Side-chain edits in a minibinder against Exportin-T

Our target was this sequence from Exportin-T of the fish group Clupeocephala: MDEQALLGLNPNADACYRQRALAYFEQLKESQDAWEVCAEALAKGIYSDDHVKFFCFQVLEHQIKYRHGALSALQQQLIRETLMKWLQSQVTPTPKTY

Our starting design was this minibinder of 77 residues: SVQRELRRLRRAMAELRRKARKLRSPRAKRFVERFDRVAVRYLRMLERAARRGEAGVESRVKLLIHVVKIMQALADQ

The two are predicted to dock like this:
Amino acid sequence: MDEQALLGLNPNADACYRQRALAYFEQLKESQDAWEVCAEALAKGIYSDDHVKFFCFQVLEHQIKYRHGALSALQQQLIRETLMKWLQSQVTPTPKTY
Amino acid sequence: SVQRELRRLRRAMAELRRKARKLRSPRAKRFVERFDRVAVRYLRMLERAARRGEAGVESRVKLLIHVVKIMQALADQ
């Protein structure tokens, strides 16, 4: 993922980072592999910032709803499994959230 | 507000359950039912956190709403 664009997801970020974040979202909405990038970022749990998590889920939602022919049945199943793993990590008694 | 977002979450989970009842595949239906059970556990945790006044509950509820809506969209495929 574009790490400098992710800095712009914070509403207090400098305008240049906010503009970069908007452009990055528009790029990913139509990108063929954006679902995989976002799913991997969520599965690895390396982003603690809720703004980044919101961004990833918004990209995934857009790809499923509006991008024609974007996702095979196998890819849809991988997304379901990623969402389940994310959910299970939230109910784990000792979550590692820094 | 946290309470508004919790109401939205409950509605989204109810909609997912409605969609799951219409699924023809027993395997797909069982997956959504499994997801729903874990989601209910997390909902109860978030409700308790809200009653304790913990920070960050509203954003966590909003995240779960998005995840549930993605599950709804996948169930529509």

The site lay mostly on the target's helices. Phe54, Phe57, Ile64, Ile79, Leu83, Met84, Trp86 and Leu87 formed a hydrophobic surface, bordered by charged residues such as Asp50, Lys53, Glu61, Lys65 and Arg80. The binder met it with its second and third helices. All the structures and binding effects here, however plausible, were computed rather than measured. Each variant was built on the best design so far, the current lead, and compared with it.

We begin with Ile70Ala, in the binder's third helix, where isoleucine rested against the target's Phe57, Glu61 and Leu83. With this edit, predicted association with the target improved, and the variant became the current lead. Alanine only grazed the target's Ile64 and Leu83, while the binder's Leu74 gained contact with target Ile79. Perhaps isoleucine had crowded the interface, and a smaller residue let the helix settle.

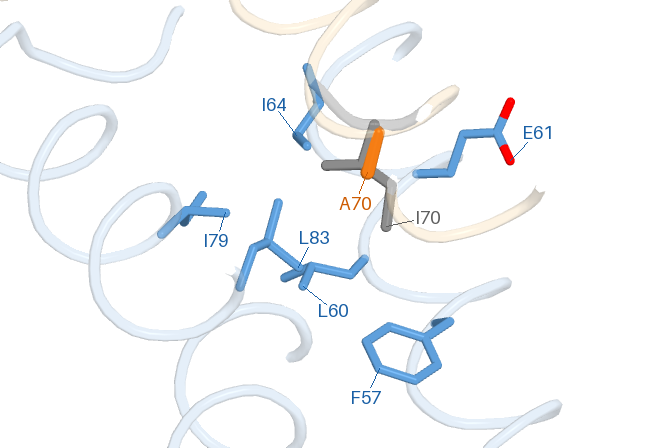
Ile70Ala near target Phe57, Glu61, Ile64 and Leu83, with the old side chain gray, the new one orange and target residues blue. Throughout, dashed lines are the polar contacts of just the one model drawn; the discussion ignores those that don't recur across predictions.

Ser59Thr changed a serine earlier in that helix, which only brushed the target's Asp50 and Phe54. In its presence, modelled binding appeared enhanced, and the edit was carried forward. Threonine lay against both residues, and the binder's His66 regained a contact with target Phe57 lost in the previous step. The added methyl group probably helped cover the Phe54 ring while keeping a hydroxyl at this polar border.

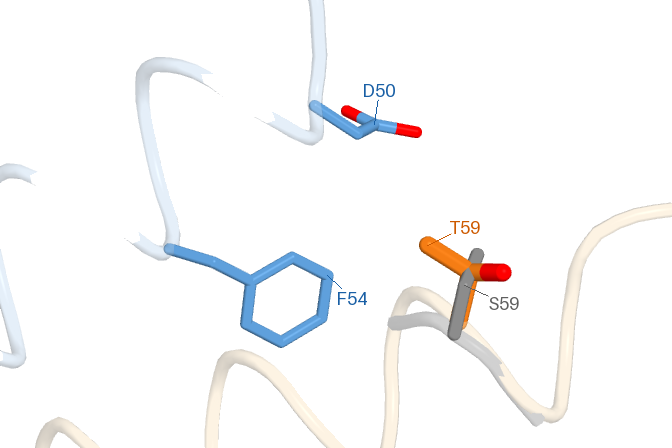
Ser59Thr beside target Asp50 and Phe54.

Leu63Phe/Val67Ile enlarged two neighbours on the third helix. Leucine had touched the target's Lys53, Phe54, Phe57 and Trp86, and valine its Phe57, Leu83 and Trp86. Our model suggested that the pair hindered recognition, so it was set aside. Those contacts all survived, and phenylalanine also reached target Asp50. This aromatic patch may have had little room to spare, though neither edit can be blamed alone.

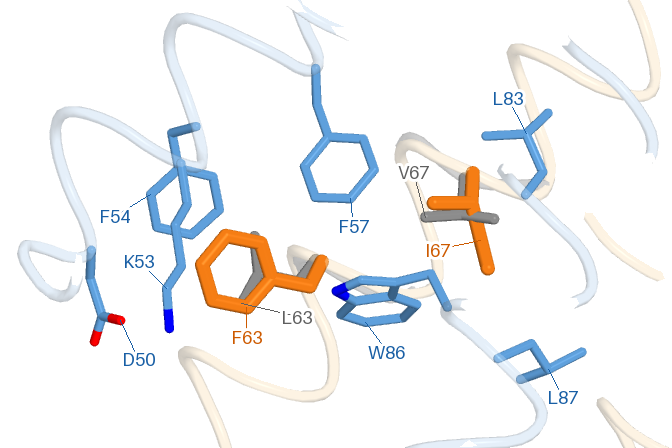
Leu63Phe/Val67Ile among target Phe54, Phe57, Leu83 and Trp86.

Ala73Leu came near the end of the third helix, where alanine met the target's Ile64 and Lys65. Here predicted binding suffered badly, and alanine stayed. Leucine kept the Ile64 contact but lost Lys65, and the binder's Gln77 shifted from target Ile64 to His68. A longer side chain probably fitted poorly where the helices approached so closely.

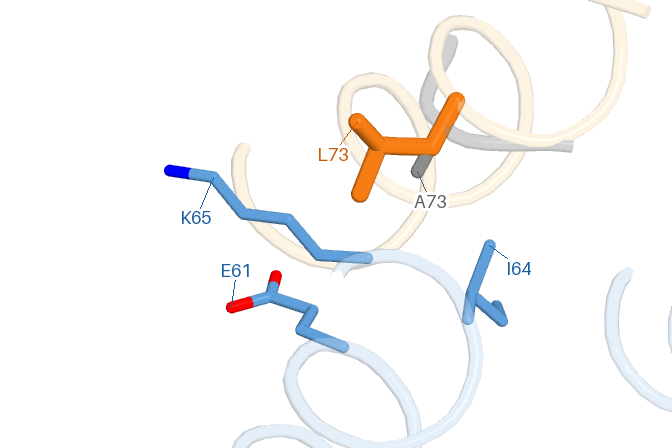
Ala73Leu beside target Glu61, Ile64 and Lys65.

Over on the second helix, Ala28Phe replaced an alanine that just reached the target's Arg80. With this edit, computed association deteriorated sharply, and the variant was dropped. The ring lay against Arg80, but the binder's Phe31 lost target Glu81, and its Leu74 lost target Ile79. Accommodating the ring may have cost more than the new contact returned.

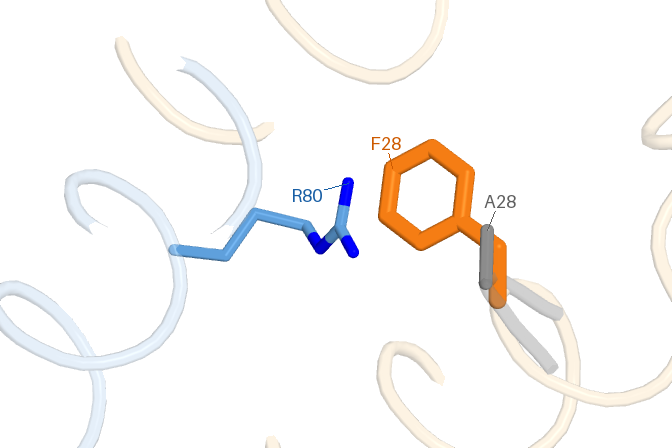
Ala28Phe next to target Arg80.

Arg60Thr removed a third-helix arginine that had no lasting contact with the target. In its presence, predicted binding appeared essentially unaffected, and the current lead stood. Threonine found no partner either, which suggested that this position contributed little to the interface.

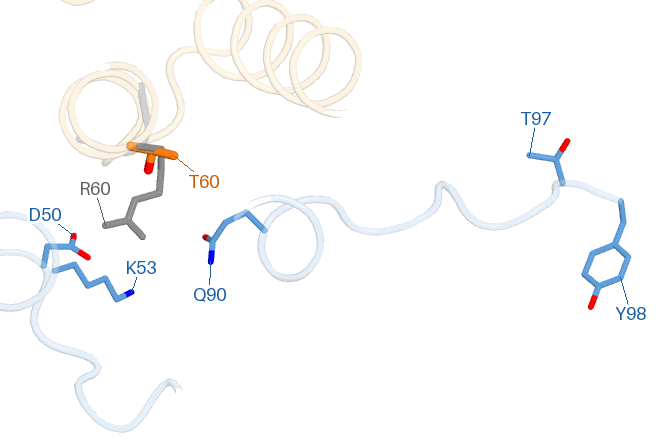
Arg60Thr with target Asp50, Lys53 and Gln90.

Leu63Val shortened the leucine lying against the target's Lys53, Phe54, Phe57 and Trp86. The model indicated poorer recognition, so leucine was retained. Valine still touched the aromatic residues but missed Lys53. The binder's Thr59 also lost target Phe54, and its His66 traded target Phe57 for Gln58 and a hydrogen bond to Glu61. Leucine's reach and shape apparently suited this patch better.

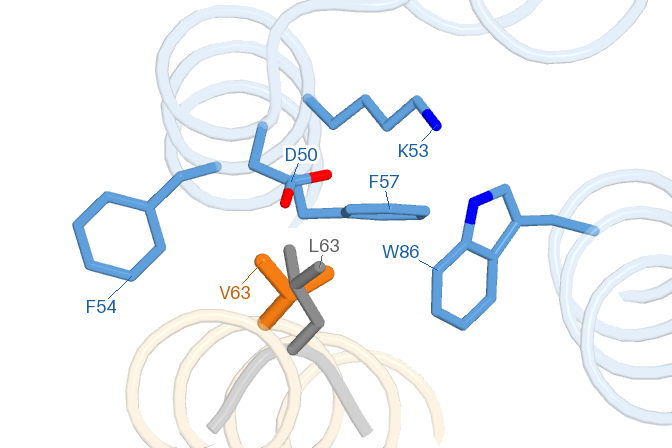
Leu63Val among target Lys53, Phe54, Phe57 and Trp86.

Val38Met lengthened a second-helix residue that touched the target's Leu87 and Val91. As for computed binding, it was about the same, and the edit was not kept. Methionine added target Gln88 to those contacts, and the binder's Arg41 met Val91. The cost of ordering a flexible side chain may have offset the extra contact.

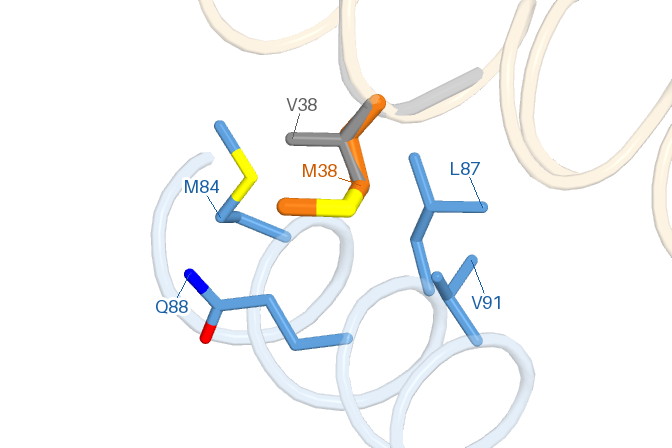
Val38Met near target Leu87, Gln88 and Val91.

Lys62Leu replaced a third-helix lysine that lay against the target's Phe54. With leucine there, predicted association deteriorated greatly, and lysine stayed. Leucine still touched Phe54, so the local contacts did not explain the loss. One possibility is that lysine suited an exposed edge, laying its carbon chain on the ring while its charge remained in water.

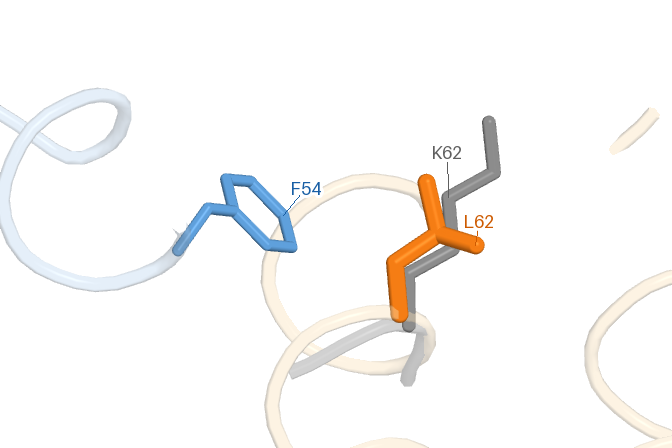
Lys62Leu beside target Phe54.

Arg60His/Val67Leu changed both the unengaged arginine and the valine facing the target's Phe57, Leu83 and Trp86. In the presence of this pair, modelled binding appeared much diminished, and neither edit was kept. Histidine made no stable contact, while leucine kept valine's partners and added target Leu87. Since position 60 had tolerated threonine, crowding at 67 seemed the likelier cause, although this variant did not isolate it.

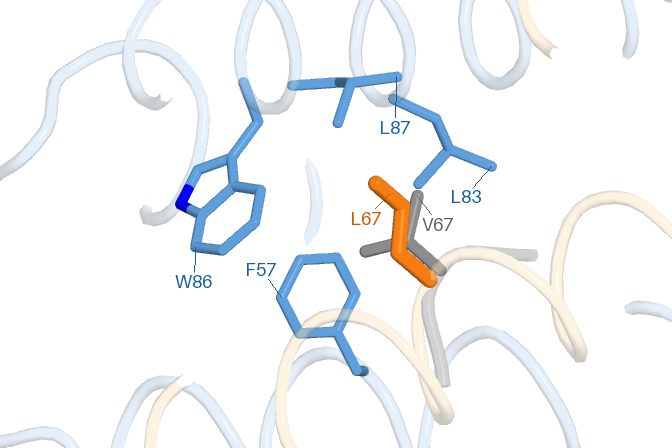
Val67Leu among target Phe57, Leu83, Trp86 and Leu87.

Leu46Phe/Val67Ala enlarged a second-helix leucine with no regular target contact and trimmed that same valine facing target Phe57, Leu83 and Trp86. Our model suggested that the pair enhanced recognition, and this variant became the current lead. Alanine kept Phe57 and Trp86 but released Leu83, while the new phenylalanine stayed out of the interface. Relief of crowding at 67 would fit both earlier variants with larger residues there. Still, the binder's Phe46 might have helped its internal packing, so the credit belongs to the pair.

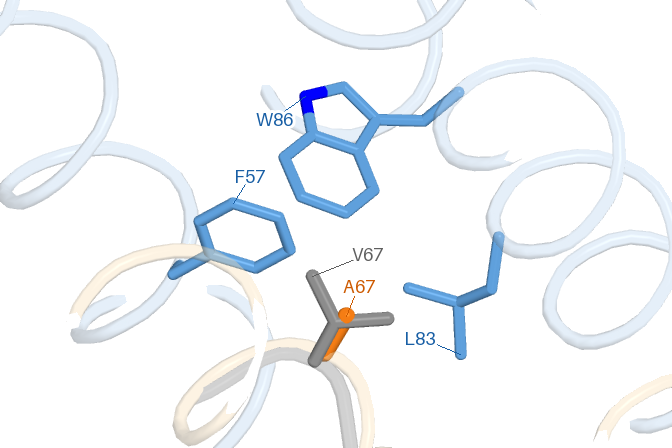
Val67Ala facing target Phe57, Leu83 and Trp86.

Met45Gln/Gln77Ser altered opposite ends of the interface. The second-helix methionine touched the target's Thr92, while the terminal glutamine touched its Ile64 and Gln76 and hydrogen-bonded to the Ile64 backbone. Predicted binding was little affected, and the current lead remained. The new glutamine had no lasting partner, and serine only skimmed Ile64 and Gln76. Unless the edits offset each other, these peripheral contacts probably counted for little.

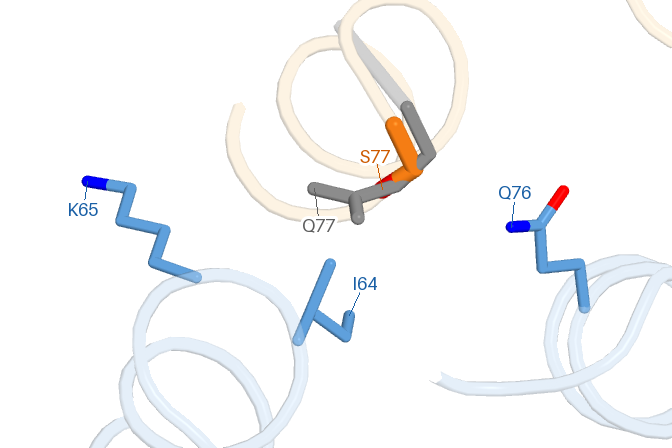
Gln77Ser near target Ile64, Lys65 and Gln76.

Arg52Leu replaced an arginine late in the second helix that did not engage the target. With this edit, computed association seemed to hold, and the current lead was unchanged. Leucine made no stable contact either, so its hydrophobic surface presumably had nothing on the target to cover.

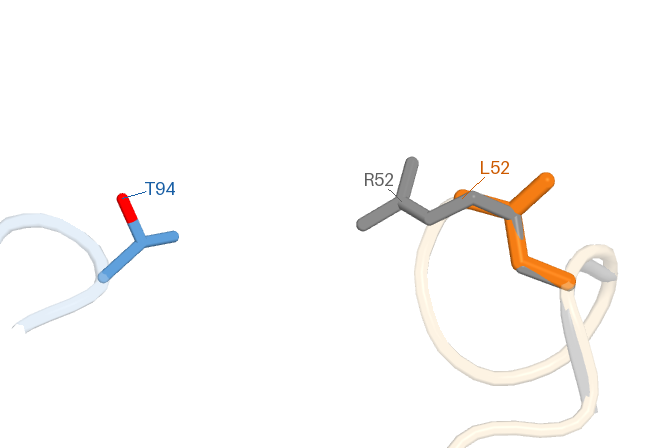
Arg52Leu with target Thr94.

Ala28Phe then returned on the newer lead, where alanine still only grazed the target's Arg80. In its presence, predicted binding appeared diminished, and it was again set aside. The ring met Arg80 as before, this time without disturbing other contacts. The earlier contact losses were therefore unlikely to be the whole explanation, and a bulky ring may simply have been ill suited to this charged border.

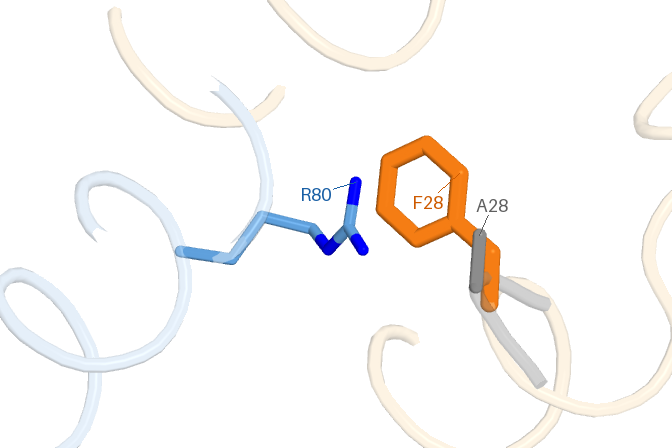
Ala28Phe alongside target Arg80.

Leu74Trp enlarged a third-helix leucine nestled among the target's Ile64, Gln76, Ile79 and Arg80. The model suggested that this severely hindered recognition, so leucine stayed. Tryptophan retained only Arg80, and the binder's Phe31 and Met71 lost target Glu81 and Arg80, respectively. The broad, rigid indole probably could not enter the hollow that leucine filled.

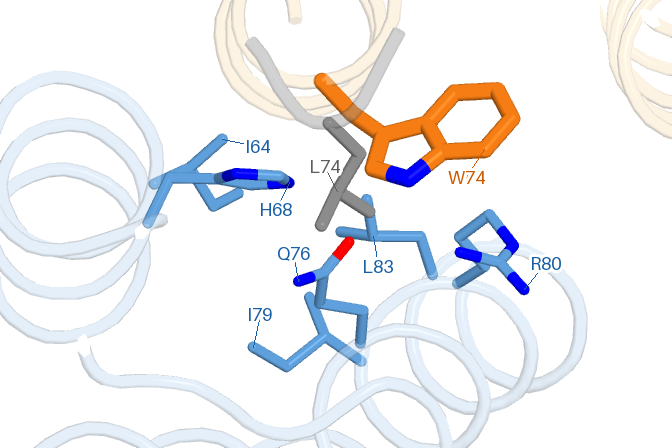
Leu74Trp among target Ile64, Gln76, Ile79 and Arg80.

Val32Glu/Leu74Lys introduced two charges, one replacing a second-helix valine that brushed the target's Arg80, the other replacing the leucine in that same hollow. Here predicted binding suffered heavily, and the variant was dropped. The binder could not be placed reliably on the target, leaving no new contacts to interpret. Burying lysine beside target Ile64 and Ile79 would plausibly be costly, but the glutamate may also have contributed.

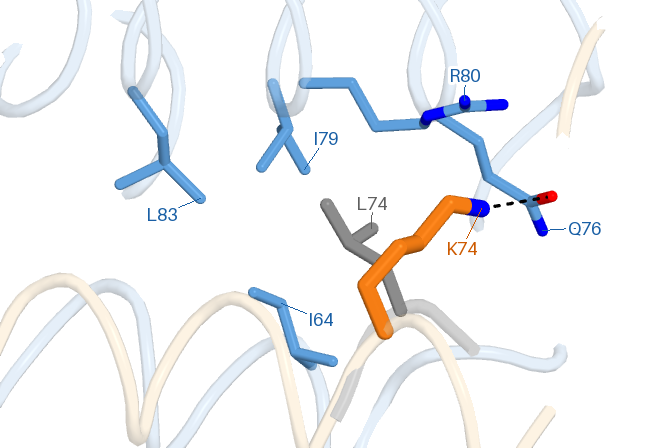
Leu74Lys with target Ile64, Ile79, Arg80 and Leu83.

Leu63Lys put a charge where leucine touched the target's Lys53, Phe54, Phe57 and Trp86. With this edit, modelled association deteriorated, and the current lead stood. Lysine formed a salt bridge with target Asp50, but it also approached the positive Lys53 and lost Phe57. Repulsion and poorer hydrophobic contact likely outweighed the new ion pair.

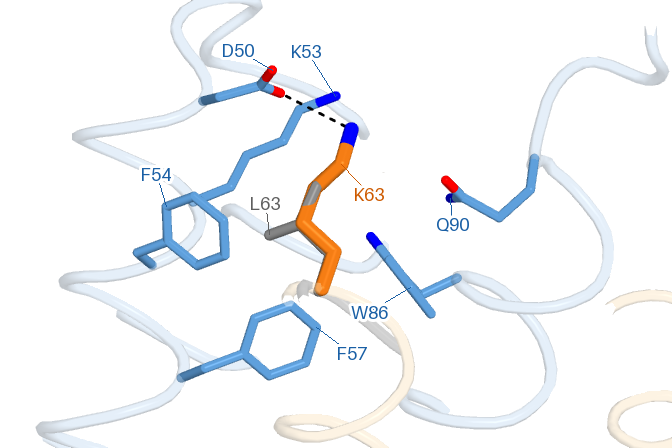
Leu63Lys near target Asp50, Lys53, Phe54, Phe57 and Trp86.

Ala49Trp/Glu54Met changed a residue in the binder's second helix and one in the following loop, neither in regular contact with the target. In their presence, computed binding appeared about the same, and the edits were not retained. Tryptophan reached the target's Thr92 and Pro93, and methionine its Pro95. This stretch of the target may have been too exposed or mobile to reward extra contact.

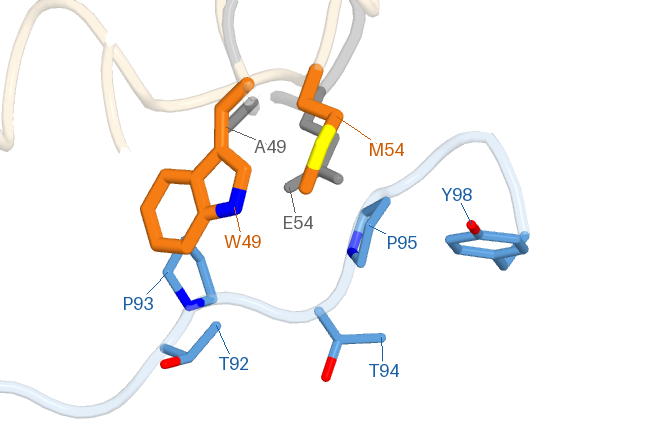
Ala49Trp/Glu54Met near target Thr92, Pro93 and Pro95.

Leu63His placed a polar ring where leucine met the target's Lys53, Phe54, Phe57 and Trp86. Our model suggested that it hindered recognition, and leucine was kept. Histidine gained target Asp50 but lost Phe57, while the binder's Arg60 hydrogen-bonded to the backbone of target Gln90. Taken together, the variants at 63 suggested that both leucine's shape and its nonpolar character mattered.

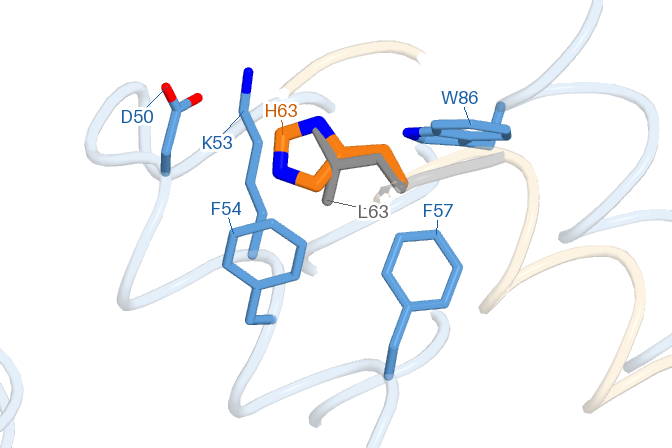
Leu63His among target Asp50, Lys53, Phe54, Phe57 and Trp86.

The best design overall thus carried Leu46Phe/Ser59Thr/Val67Ala/Ile70Ala. It was predicted to bind far better than the start, with a confidently modelled interface, and this was its sequence: SVQRELRRLRRAMAELRRKARKLRSPRAKRFVERFDRVAVRYLRMFERAARRGEAGVETRVKLLIHAVKAMQALADQ

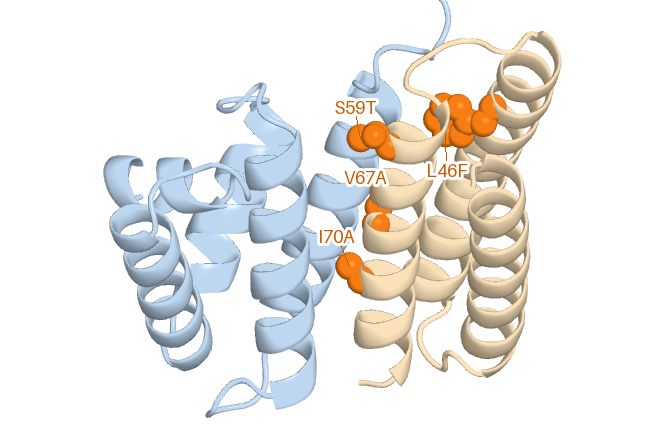
The whole final complex, with the target pale blue, the binder pale orange and the side chains that differ from the start as orange spheres.

So what did this target want from a binder? The predictions favored a third helix lying close against the hydrophobic surface, anchored by Leu63 on the target's Phe54, Phe57 and Trp86, and by Leu74 beside its Ile64 and Ile79. Between those anchors they favored small side chains, with alanine at 70 and 73 and probably at 67, where it was tested only alongside Phe46. Threonine at 59 and lysine at 62 were preferred next to target Phe54. On the second helix, the binder's Phe31, Phe35 and Tyr42 supplied aromatic cover around target Met84 and Leu87, though no edit tested them.

The predictions weighed against extra bulk at binder positions 28, 73 and 74, and probably 67, against leucine at 62, and against shortening Leu63 or making it polar. A charge at 74 also looked risky, while reaching toward the target's loop around Pro93 brought no clear gain. On the whole, they favored a close, uncrowded fit at the centre of the site over additional contacts at its edges.